The target is a DUF2007 domain-containing protein from an unclassified Thermotoga.

Target sequence: MGWKVLIETDKVKAAFIESMLRNEGIPFVEKSTNMTPVIFGSGGSVKILVPEDKLEEAKKILEEGIKDD

Starting antibody Fv, with heavy (HC) and light (LC) chains each numbered sequentially: VH: QVQLQQPGAELVKPGASVKLSCKASGYTFTNYTMNWVKQRPGQGLEWIGNVIPIFEFTNYNEKFKNKATLTVDTSSSTAYMQLSSLTSDDSAFYYCVRSNKSGDFYWGQGTLVTVSA VL: EIVMTQAAPSVPVTPGESVSISCRSSKSLVSFNGEQRLNWFLQRPGQSPQLLIYRVSNRASGVPDRFSGSGSETAFTLRTSRVEAEDVGVYYCMQTAQLPYTFGSGTKLELK

Predicted starting complex, target first:
């Protein structure tokens, strides 16, 4: 089972997304994109990868959030 | 009680921009996703996009990504949609629609945008 | 993009009649956890849409139990028994299984 890129974003947004993935028990890996940190400001850019079999679930978090209240 | 307050109407000129507001009350704003939906008078419904307020993440229908910009102000519990480069095709009702993970949907009353020279 | 088709643009009914409204999707709406994100809305004349049914068969809070939903994968049905005057309006199905979210074209329920 491979790992797939869920999203590439800035480090601040990545931290929120990773917190939500952690809360839902979805494994993830963060990888820095080392090409142009100046373009993305002081935080730079990162990719969040999830297991392929969790990709659809992770995408739904980015569409719907995690609250059902 | 849940409310999504939208202005009733906006009259704008071709080529201009308009920023539509949706003020939420009666629930925790950051717990729900805010969607925007277009309905031309007498016609069907089109989903424009949504925003997840807690981290301001947005999803756009590709059809609208160069037309609409979705933002939120969590301190005032208000969602915004800016429509740019207005034409007569943009004349429509625009609804904000609150949704969550479980499939609950709550619709505002809509803003009628009229683009007229 | 998933196309949602409501084949009947209108259905004339007599009060007290039972009616079914169909909706089909161009792709299966079954998601990773077996849920199917197919929703039904009613737009009464002069009003914004309101939620009737979510995830195929769940009635929204405050919706009368004469409304029910069924279906699976690509074929879905909204049924209302004993139609009342307040049921007049346009019924839309909507999928939220896959971006972009899409609506059916609507089925107008009209009293004779």
């Amino acid at each position: 089972m491979g790992w797939k890129v869920l999203i590439e974003t800035d480090k601040v947004k990545a931290a929120f997304i990773e917190s939500m993935l952690r809360n839902e028990g979805i494994p993830f890996v963060e990888k820095s994109t080392n090409m142009t940190p100046v373009i993305f400001g002081s935080g730079g850019s990162v990719k969040i990868l999830v297991p392929e079999d969790k990709l659809e679930e992770a995408k739904k978090i980015l569409e719907e959030g995690i609250k059902d209240d | 009680q849940v409310q999504l307050q939208q202005p009733g109407a906006e009259l704008v000129k071709p080529g201009a921009s308009v920023k539509l507001s949706c003020k939420a009350s009666g629930y925790t704003f950051t717990n729900y996703t805010m969607n925007w939906v277009k309905q031309r008078p007498g016609q069907g419904l089109e989903w424009i996009g949504n925003v997840i307020p807690i981290f301001e993440f947005t999803n756009y229908n590709e059809k609208f990504k160069n037309k609409a910009t979705l933002t939120v102000d969590t301190s005032s519990s208000t969602a915004y949609m800016q429509l740019s480069s207005l034409t007569s095709d943009d004349s429509a009702f625009y609804y904000c629609v609150r949704s969550n993970k479980s499939g609950d949907f709550y619709w505002g009353q809509g803003t009628l945008v009229t683009v007229s020279a | 993009e998933i196309v949602m088709t409501q084949a009947a643009p209108s259905v004339p009914v007599t009060p007290g009649e039972s009616v079914s409204i169909s909706c089909r999707s161009s792709k299966s709406l079954v998601s990773f956890n077996g849920e199917q994100r197919l929703n039904w809305f009613l737009q009464r004349p002069g009003q914004s849409p309101q939620l009737l049914i979510y995830r195929v068969s769940n009635r929204a809070s405050g919706v009368p139990d004469r409304f029910s939903g069924s279906g699976s994968e690509t074929a879905f049905t909204l049924r209302t028994s004993r139609v009342e005057a307040e049921d007049v309006g346009v019924y839309y199905c909507m999928q939220t299984a896959q971006l972009p979210y899409t609506f059916g074209s609507g089925t107008k329920l009209e009293l004779k």

All structures and effects on binding reported here are computational predictions, not experimental measurements.

## Design 1

The HC changes K to Y at position 101 and S to R at 102, and the LC changes S to D at 31. HC K101 forms a salt bridge with target E24, touches I66 and pairs backbones with K67; the serines only graze target D68 and E56, respectively.

The design ranks lower than the start. No reliable binding mode emerges, so the cause cannot be traced.

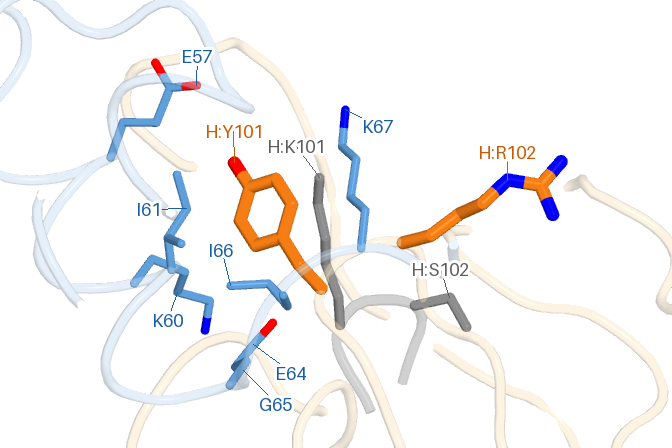
HC K to Y at 101 and S to R at 102 near target E57, K60, I61 and E64 to K67, with old side chains gray, new ones orange and the target blue. In every panel, a dashed line is a polar contact in that particular model; the description keeps to bonds found in a majority of the models.

## Design 2

The mutations are F to D at HC position 55, E to Q at HC 56 and T to D at LC 96. HC F55 lies against target F16, I17 and M20, HC E56 brushes K13, and the LC T96 backbone hydrogen-bonds to K60.

The calculation disfavors this set, and the starting design stays. The pose is again uncertain, though a carboxylate would plausibly suit that hydrophobic patch poorly.

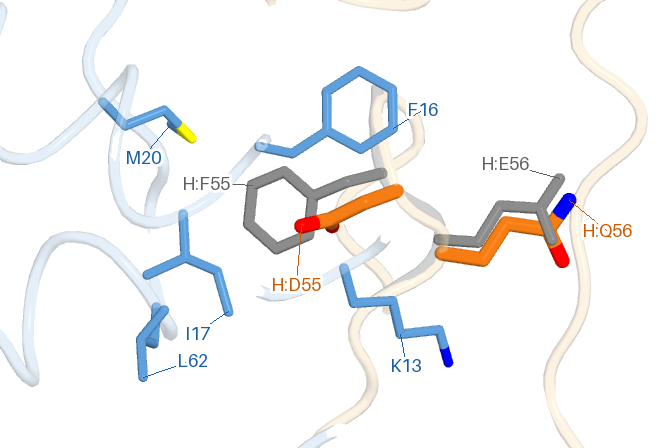
HC F to D at 55 and E to Q at 56, laid onto the earlier pose beside target K13, F16, I17, M20 and L62.

## Design 3

Here Y to N at HC position 32 joins T to D at LC 96 and Q to G at LC 98. HC Y32 rests on target D69 and bonds to its backbone. LC T96 has its backbone bond to target K60, which LC Q98 scarcely reaches.

This ranks higher and becomes the best design so far. The pose shifts, and LC D96 keeps the backbone bond while adding a salt bridge to target K60, despite the nearby like charge of E64. HC N32 and LC G98 make no stable contact. The charge pairing may help, but no mutation is isolated.

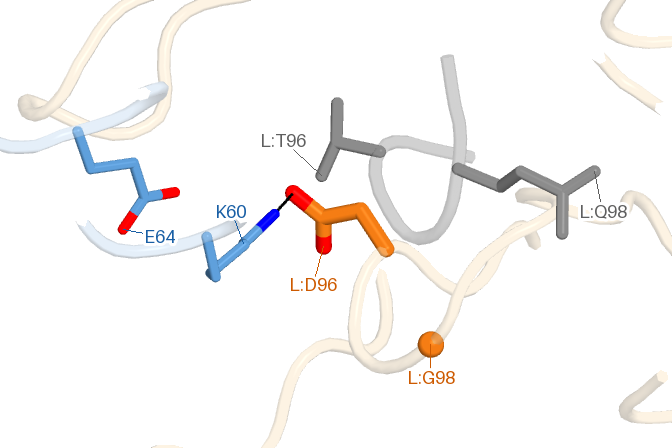
LC T to D at 96 and Q to G at 98, with target K60 and E64.

## Design 4

The HC takes N to I at position 31 and K to Y at 101, and the LC takes L to K at 99. In the shifted pose, the old residues contact target I66, E64 and K59, respectively.

The ranking is essentially unchanged, and design 3 stays. In another shift of pose, HC I31 pairs backbones with target I66, and LC K99 forms a salt bridge with E63. HC Y101 bonds to target E57 and G65 and lies along K60, I61 and E64. Contacts lost by HC T33, N50 and I54 may offset these gains.

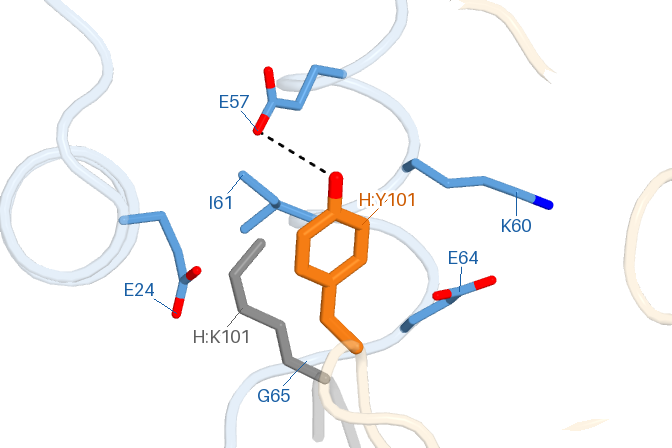
HC K to Y at 101 near target E24, E57, K60, I61, E64 and G65, with the old binder laid onto the new pose.

## Design 5

The LC changes F to Y at position 32 and P to S at 100. LC F32 sits against target E57, K60 and I61, while LC P100 has no lasting target contact.

The pair is expected to enhance affinity greatly, making this the best design so far. LC Y32 keeps the ring's contacts and adds a hydrogen bond to target E64. Backbone bonds also appear from HC N31 to target I66 and from LC G98 to K60. The hydroxyl is an attractive explanation, although LC S100, still out of contact, could act through loop shape.

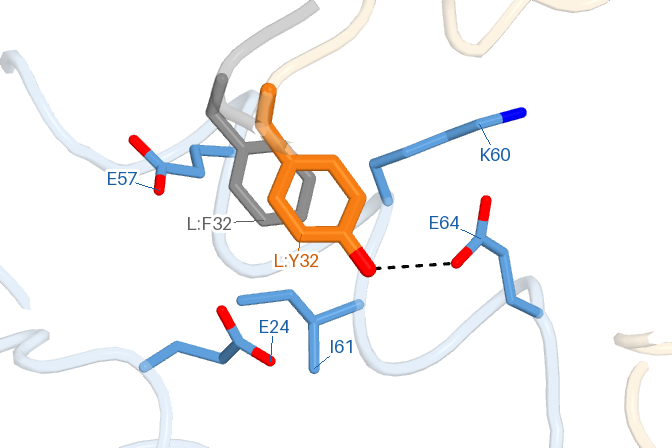
LC F to Y at 32, with target E24, E57, K60, I61 and E64.

## Design 6

This design combines I to F at HC position 52, K to H at HC 101 and Y to W at LC 32. HC I52 touches target G65, HC K101 skims E64, G65 and K67, and LC Y32 has the helix contacts just described.

It ranks far lower than design 5. HC F52 reaches target L62, E63 and I66, HC H101 meets I66 to D68, and LC W32 retains the E64 bond. However, HC N31 and T33 lose their bonds to the target backbone, perhaps displaced by the added bulk.

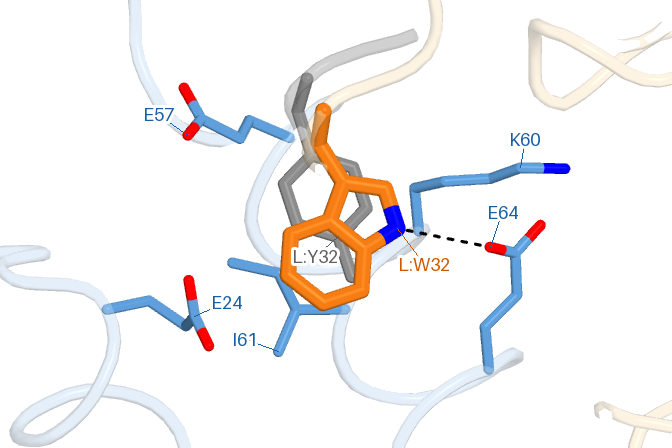
LC Y to W at 32 beside target E24, E57, K60, I61 and E64.

## Design 7

The HC changes N to Y at position 31, T to H at 33 and I to L at 54. HC N31 pairs backbones with target I66, HC T33 bonds to the E63 backbone, and HC I54 lightly contacts K13, F16 and I66.

The calculation strongly disfavors the combination. HC H33 keeps its bond and HC L54 settles against target F16 and I66, but HC Y31 touches I66 and D68 without backbone pairing. LC Y32 also loses its E64 bond. The added packing apparently cannot compensate.

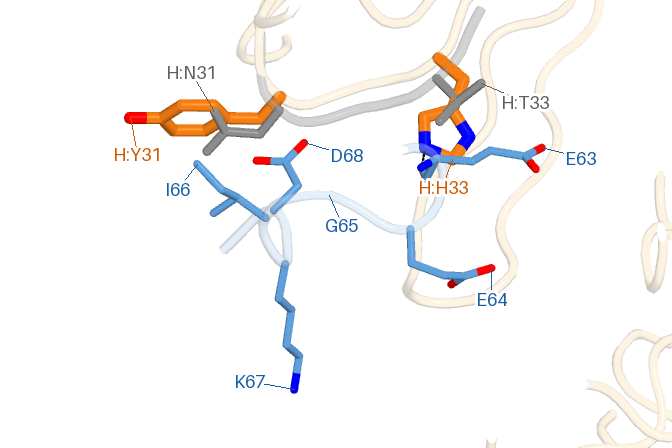
HC N to Y at 31 and T to H at 33, along target E63 to D68.

## Design 8

The only mutation is T to V at HC position 33, whose threonine hydrogen-bonds to the target E63 backbone.

A reduction in affinity is expected. Valine barely reaches target E63, and HC N31 loses its backbone pairing with I66. Because valine has nearly threonine's shape, the missing hydroxyl is the likely cause.

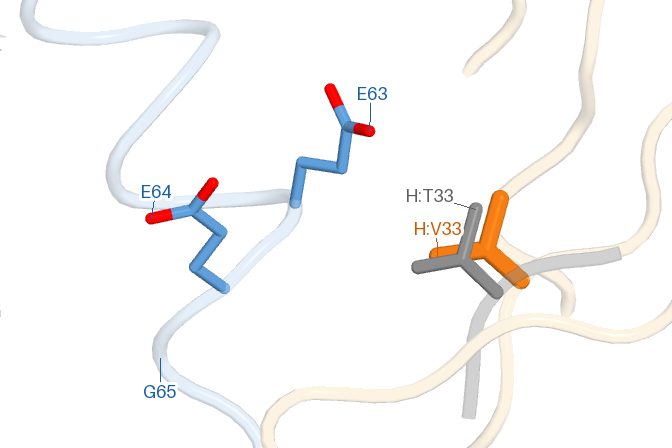
HC T to V at 33, with target E63, E64 and G65.

## Design 9

N to Q at HC position 32 accompanies L to F at LC 99. HC N32 now hydrogen-bonds to target D68, and LC L99 leans on K59 and K60.

The result ranks below design 5. The longer HC Q32 loses the D68 bond, while LC F99 moves toward target E56 and K59. The HC N31 and LC Y32 hydrogen bonds also go, suggesting that one or both larger residues disturb the fit.

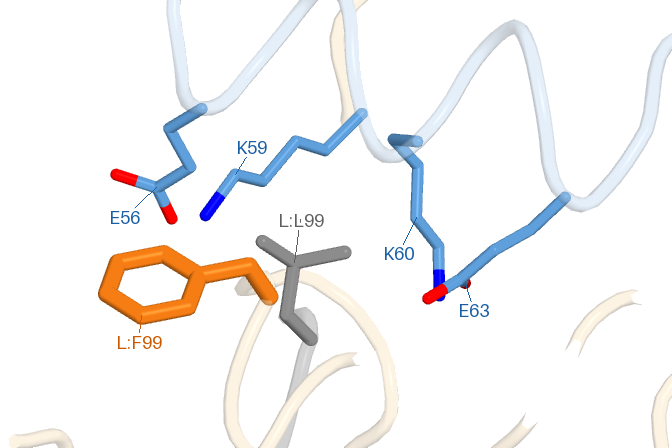
LC L to F at 99 near target E56, K59, K60 and E63.

## Design 10

The HC changes N to P at position 31, which pairs backbones with target I66, and I to V at 54, which grazes K13, F16 and I66.

The calculation disfavors the pair. HC V54 gains a backbone bond to target K13, but HC P31 touches I66 without pairing, and HC N32 releases D68. Proline's missing amide hydrogen and restricted backbone may contribute.

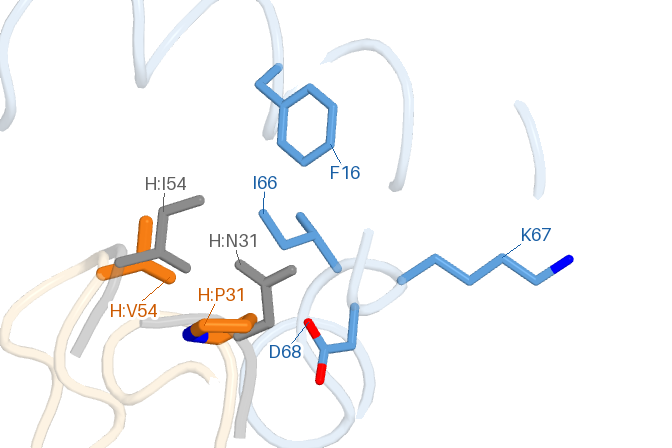
HC N to P at 31 and I to V at 54, with target F16, I66, K67 and D68.

## Design 11

A single mutation, S to E at LC position 31, alters a residue in marginal contact with target K60.

This ranks lower than design 5. The glutamate remains just as marginal and forms no salt bridge, so the contacts leave the decline unexplained.

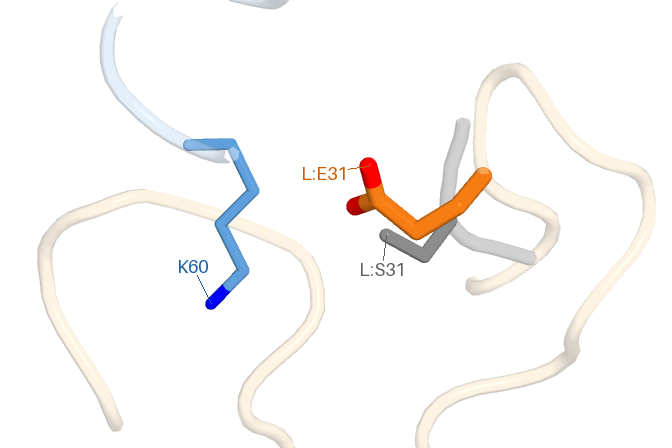
LC S to E at 31 beside target K60.

## Design 12

The mutations are N to M at HC position 31 and R to W at LC 37. HC N31 pairs with target I66, while LC R37 forms a salt bridge with E64 close to the like-charged K60.

Affinity is expected to fall sharply. LC W37 covers target K60 and E64 without the salt bridge, and HC M31 touches I66 without backbone pairing. HC N32, HC T33 and LC G98 also lose hydrogen bonds. Nonpolar contact seems a poor substitute for this network.

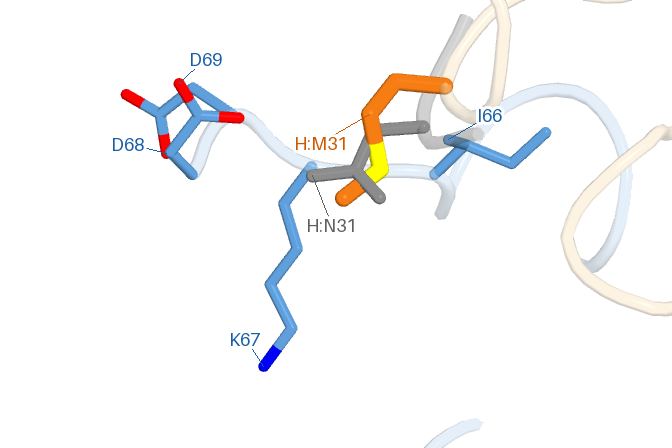
HC N to M at 31, with target I66 to D69.

## Design 13

Y to N at LC position 32 replaces the ring that lies on target E57, K60 and I61 and bonds to E64.

This mutation alone ranks far lower. Asparagine only brushes target E57, and HC residues 31 to 33 lose their hydrogen bonds, although others form at target D68 and D69. The ring probably helps position the whole interface, which a short polar side chain cannot do.

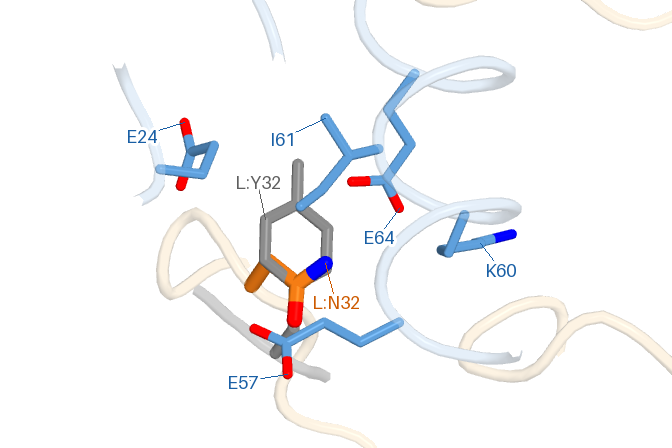
LC Y to N at 32 near target E24, E57, K60, I61 and E64.

## Design 14

The HC changes N to H at position 32 and F to L at 55, and the LC changes G to N at 98. HC N32 bonds to target D68, HC F55 covers F16, I17, M20 and L62, and the LC G98 backbone bonds to K60.

The set is heavily disfavored by the calculation. Neither HC H32 nor LC N98 keeps its bond, and HC L55 gives up target F16 and M20 while reaching I66. Any of these losses could contribute.

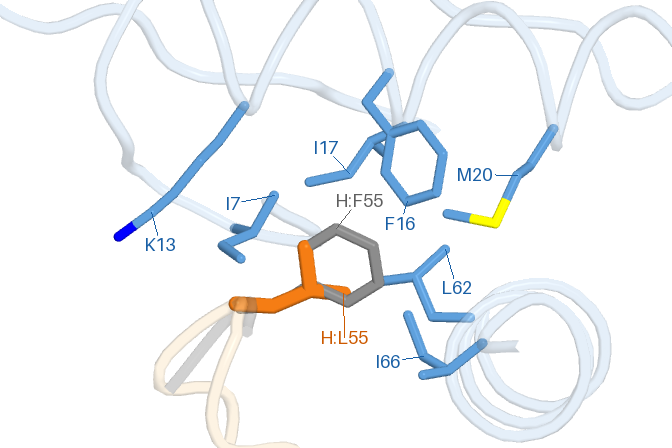
HC F to L at 55, with target I7, K13, F16, I17, M20, L62 and I66.

## Design 15

The LC takes Y to M at position 32 and D to Q at 96. LC Y32 spans target E57, K60, I61 and E64; LC D96 by now holds K60 only through its backbone.

The design ranks far below design 5. LC Q96 preserves that bond, but LC M32 contacts only target E57. Together with design 13, this points toward the lost tyrosine, though the lost charge may also matter.

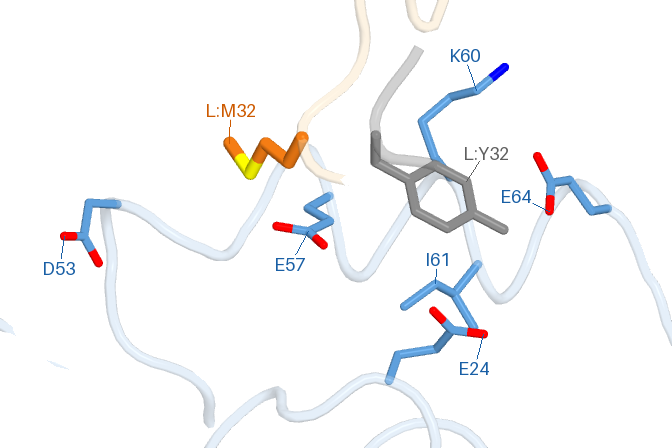
LC Y to M at 32 near target E24, D53, E57, K60, I61 and E64.

## Design 16

F to W at HC position 55 changes the ring seated on target F16, I17, M20 and L62.

The mutation is expected to reduce affinity. Tryptophan leaves target F16, reaches K13 and I66, and bonds to the L62 backbone. Meanwhile HC N31, T33 and N50 lose hydrogen bonds, so the larger ring likely fits at its neighbors' expense.

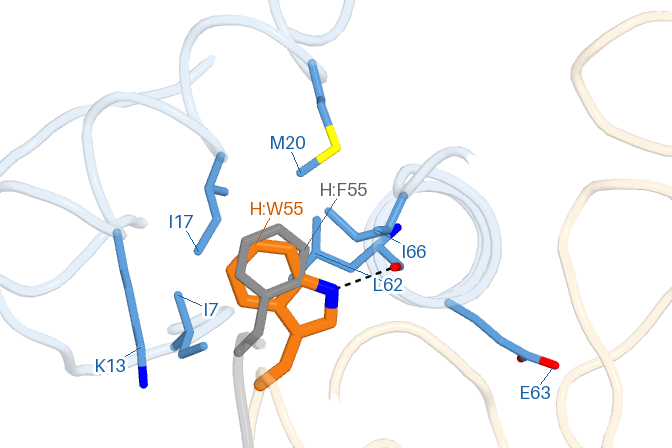
HC F to W at 55 among target I7, K13, I17, M20, L62, E63 and I66.

## Design 17

N to P at HC position 31 is paired with A to G at LC 97. HC N31 pairs backbones with target I66, and LC A97 hardly touches K60.

The calculation strongly disfavors this design. Proline again loses the pairing, LC G97 stays peripheral, and LC Y32 loses its bond to target E64. Glycine may loosen its loop, but the two effects cannot be separated.

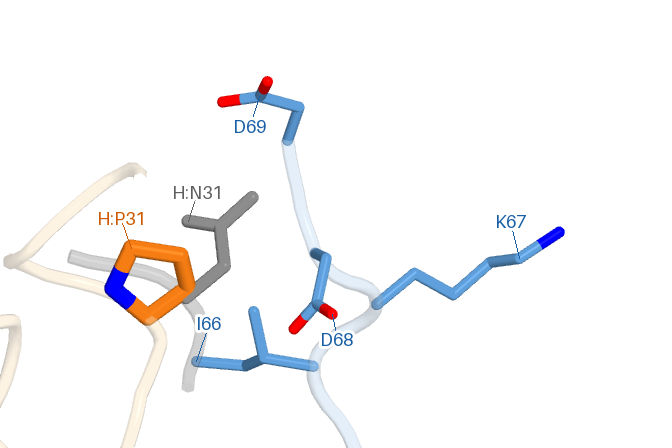
HC N to P at 31 along target I66 to D69.

## Design 18

The mutation is I to V at HC position 52, where isoleucine touches target G65.

It ranks higher than design 5 and is kept. Valine rests against target E63, HC K101 gains a salt bridge with E64, and HC F55 and LC L99 add contacts with I66 and E63, respectively. Removing one carbon plausibly lets the surrounding loops settle closer.

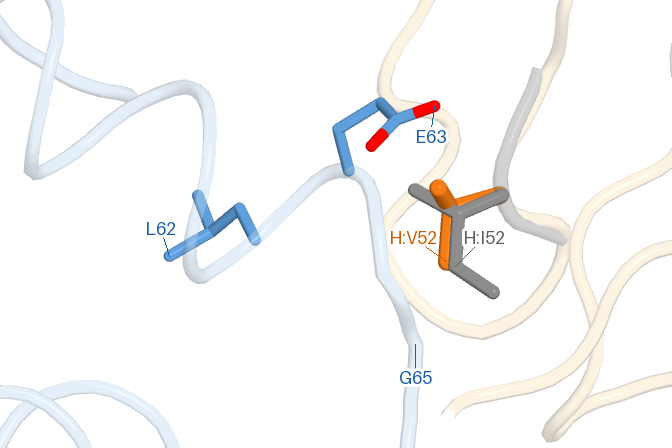
HC I to V at 52, with target L62, E63 and G65.

## What the predictions favor

Design 18 is the best overall and ranks far above the start, with a moderately confident predicted interface. It carries Y to N at HC 32, I to V at HC 52, and, in the LC, F to Y at 32, T to D at 96, Q to G at 98 and P to S at 100.

Final sequence: VH: QVQLQQPGAELVKPGASVKLSCKASGYTFTNNTMNWVKQRPGQGLEWIGNVVPIFEFTNYNEKFKNKATLTVDTSSSTAYMQLSSLTSDDSAFYYCVRSNKSGDFYWGQGTLVTVSA VL: EIVMTQAAPSVPVTPGESVSISCRSSKSLVSYNGEQRLNWFLQRPGQSPQLLIYRVSNRASGVPDRFSGSGSETAFTLRTSRVEAEDVGVYYCMQDAGLSYTFGSGTKLELK

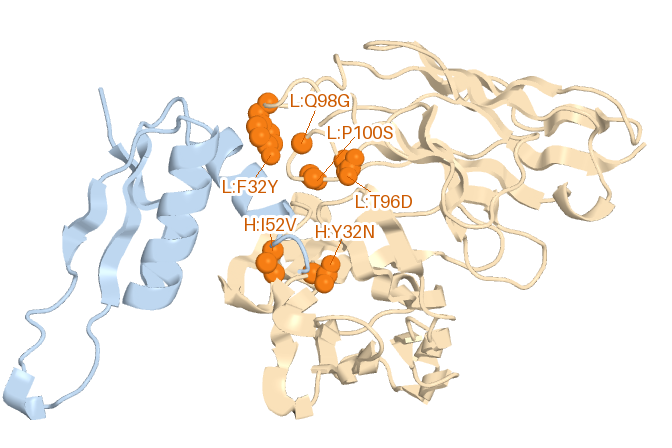
The final complex, with the target pale blue, the binder pale orange and side chains that differ from the start as orange spheres.

The predictions favor a binder that grips the target helix from E57 to E64 and the loop after it. Tyrosine at LC 32 supplies both a ring along the helix and a bond to target E64, which also pairs with LC R37 and HC K101. The backbones at LC 96 and 98 hold target K60, while HC N50 and LC Y101 bond to E63.

Small polar residues suit HC 31 to 33, bonding to target I66, D68 and E63. Phenylalanine at HC 55 fits the hydrophobic patch around target F16, I17, M20 and L62, and compact valine is preferred at HC 52.

The clearest changes to avoid, each tested alone, are asparagine at LC 32, valine at HC 33, tryptophan at HC 55 and glutamate at LC 31. More broadly, the calculation tends to disfavor extra bulk that gains contact while disrupting the existing hydrogen bonds.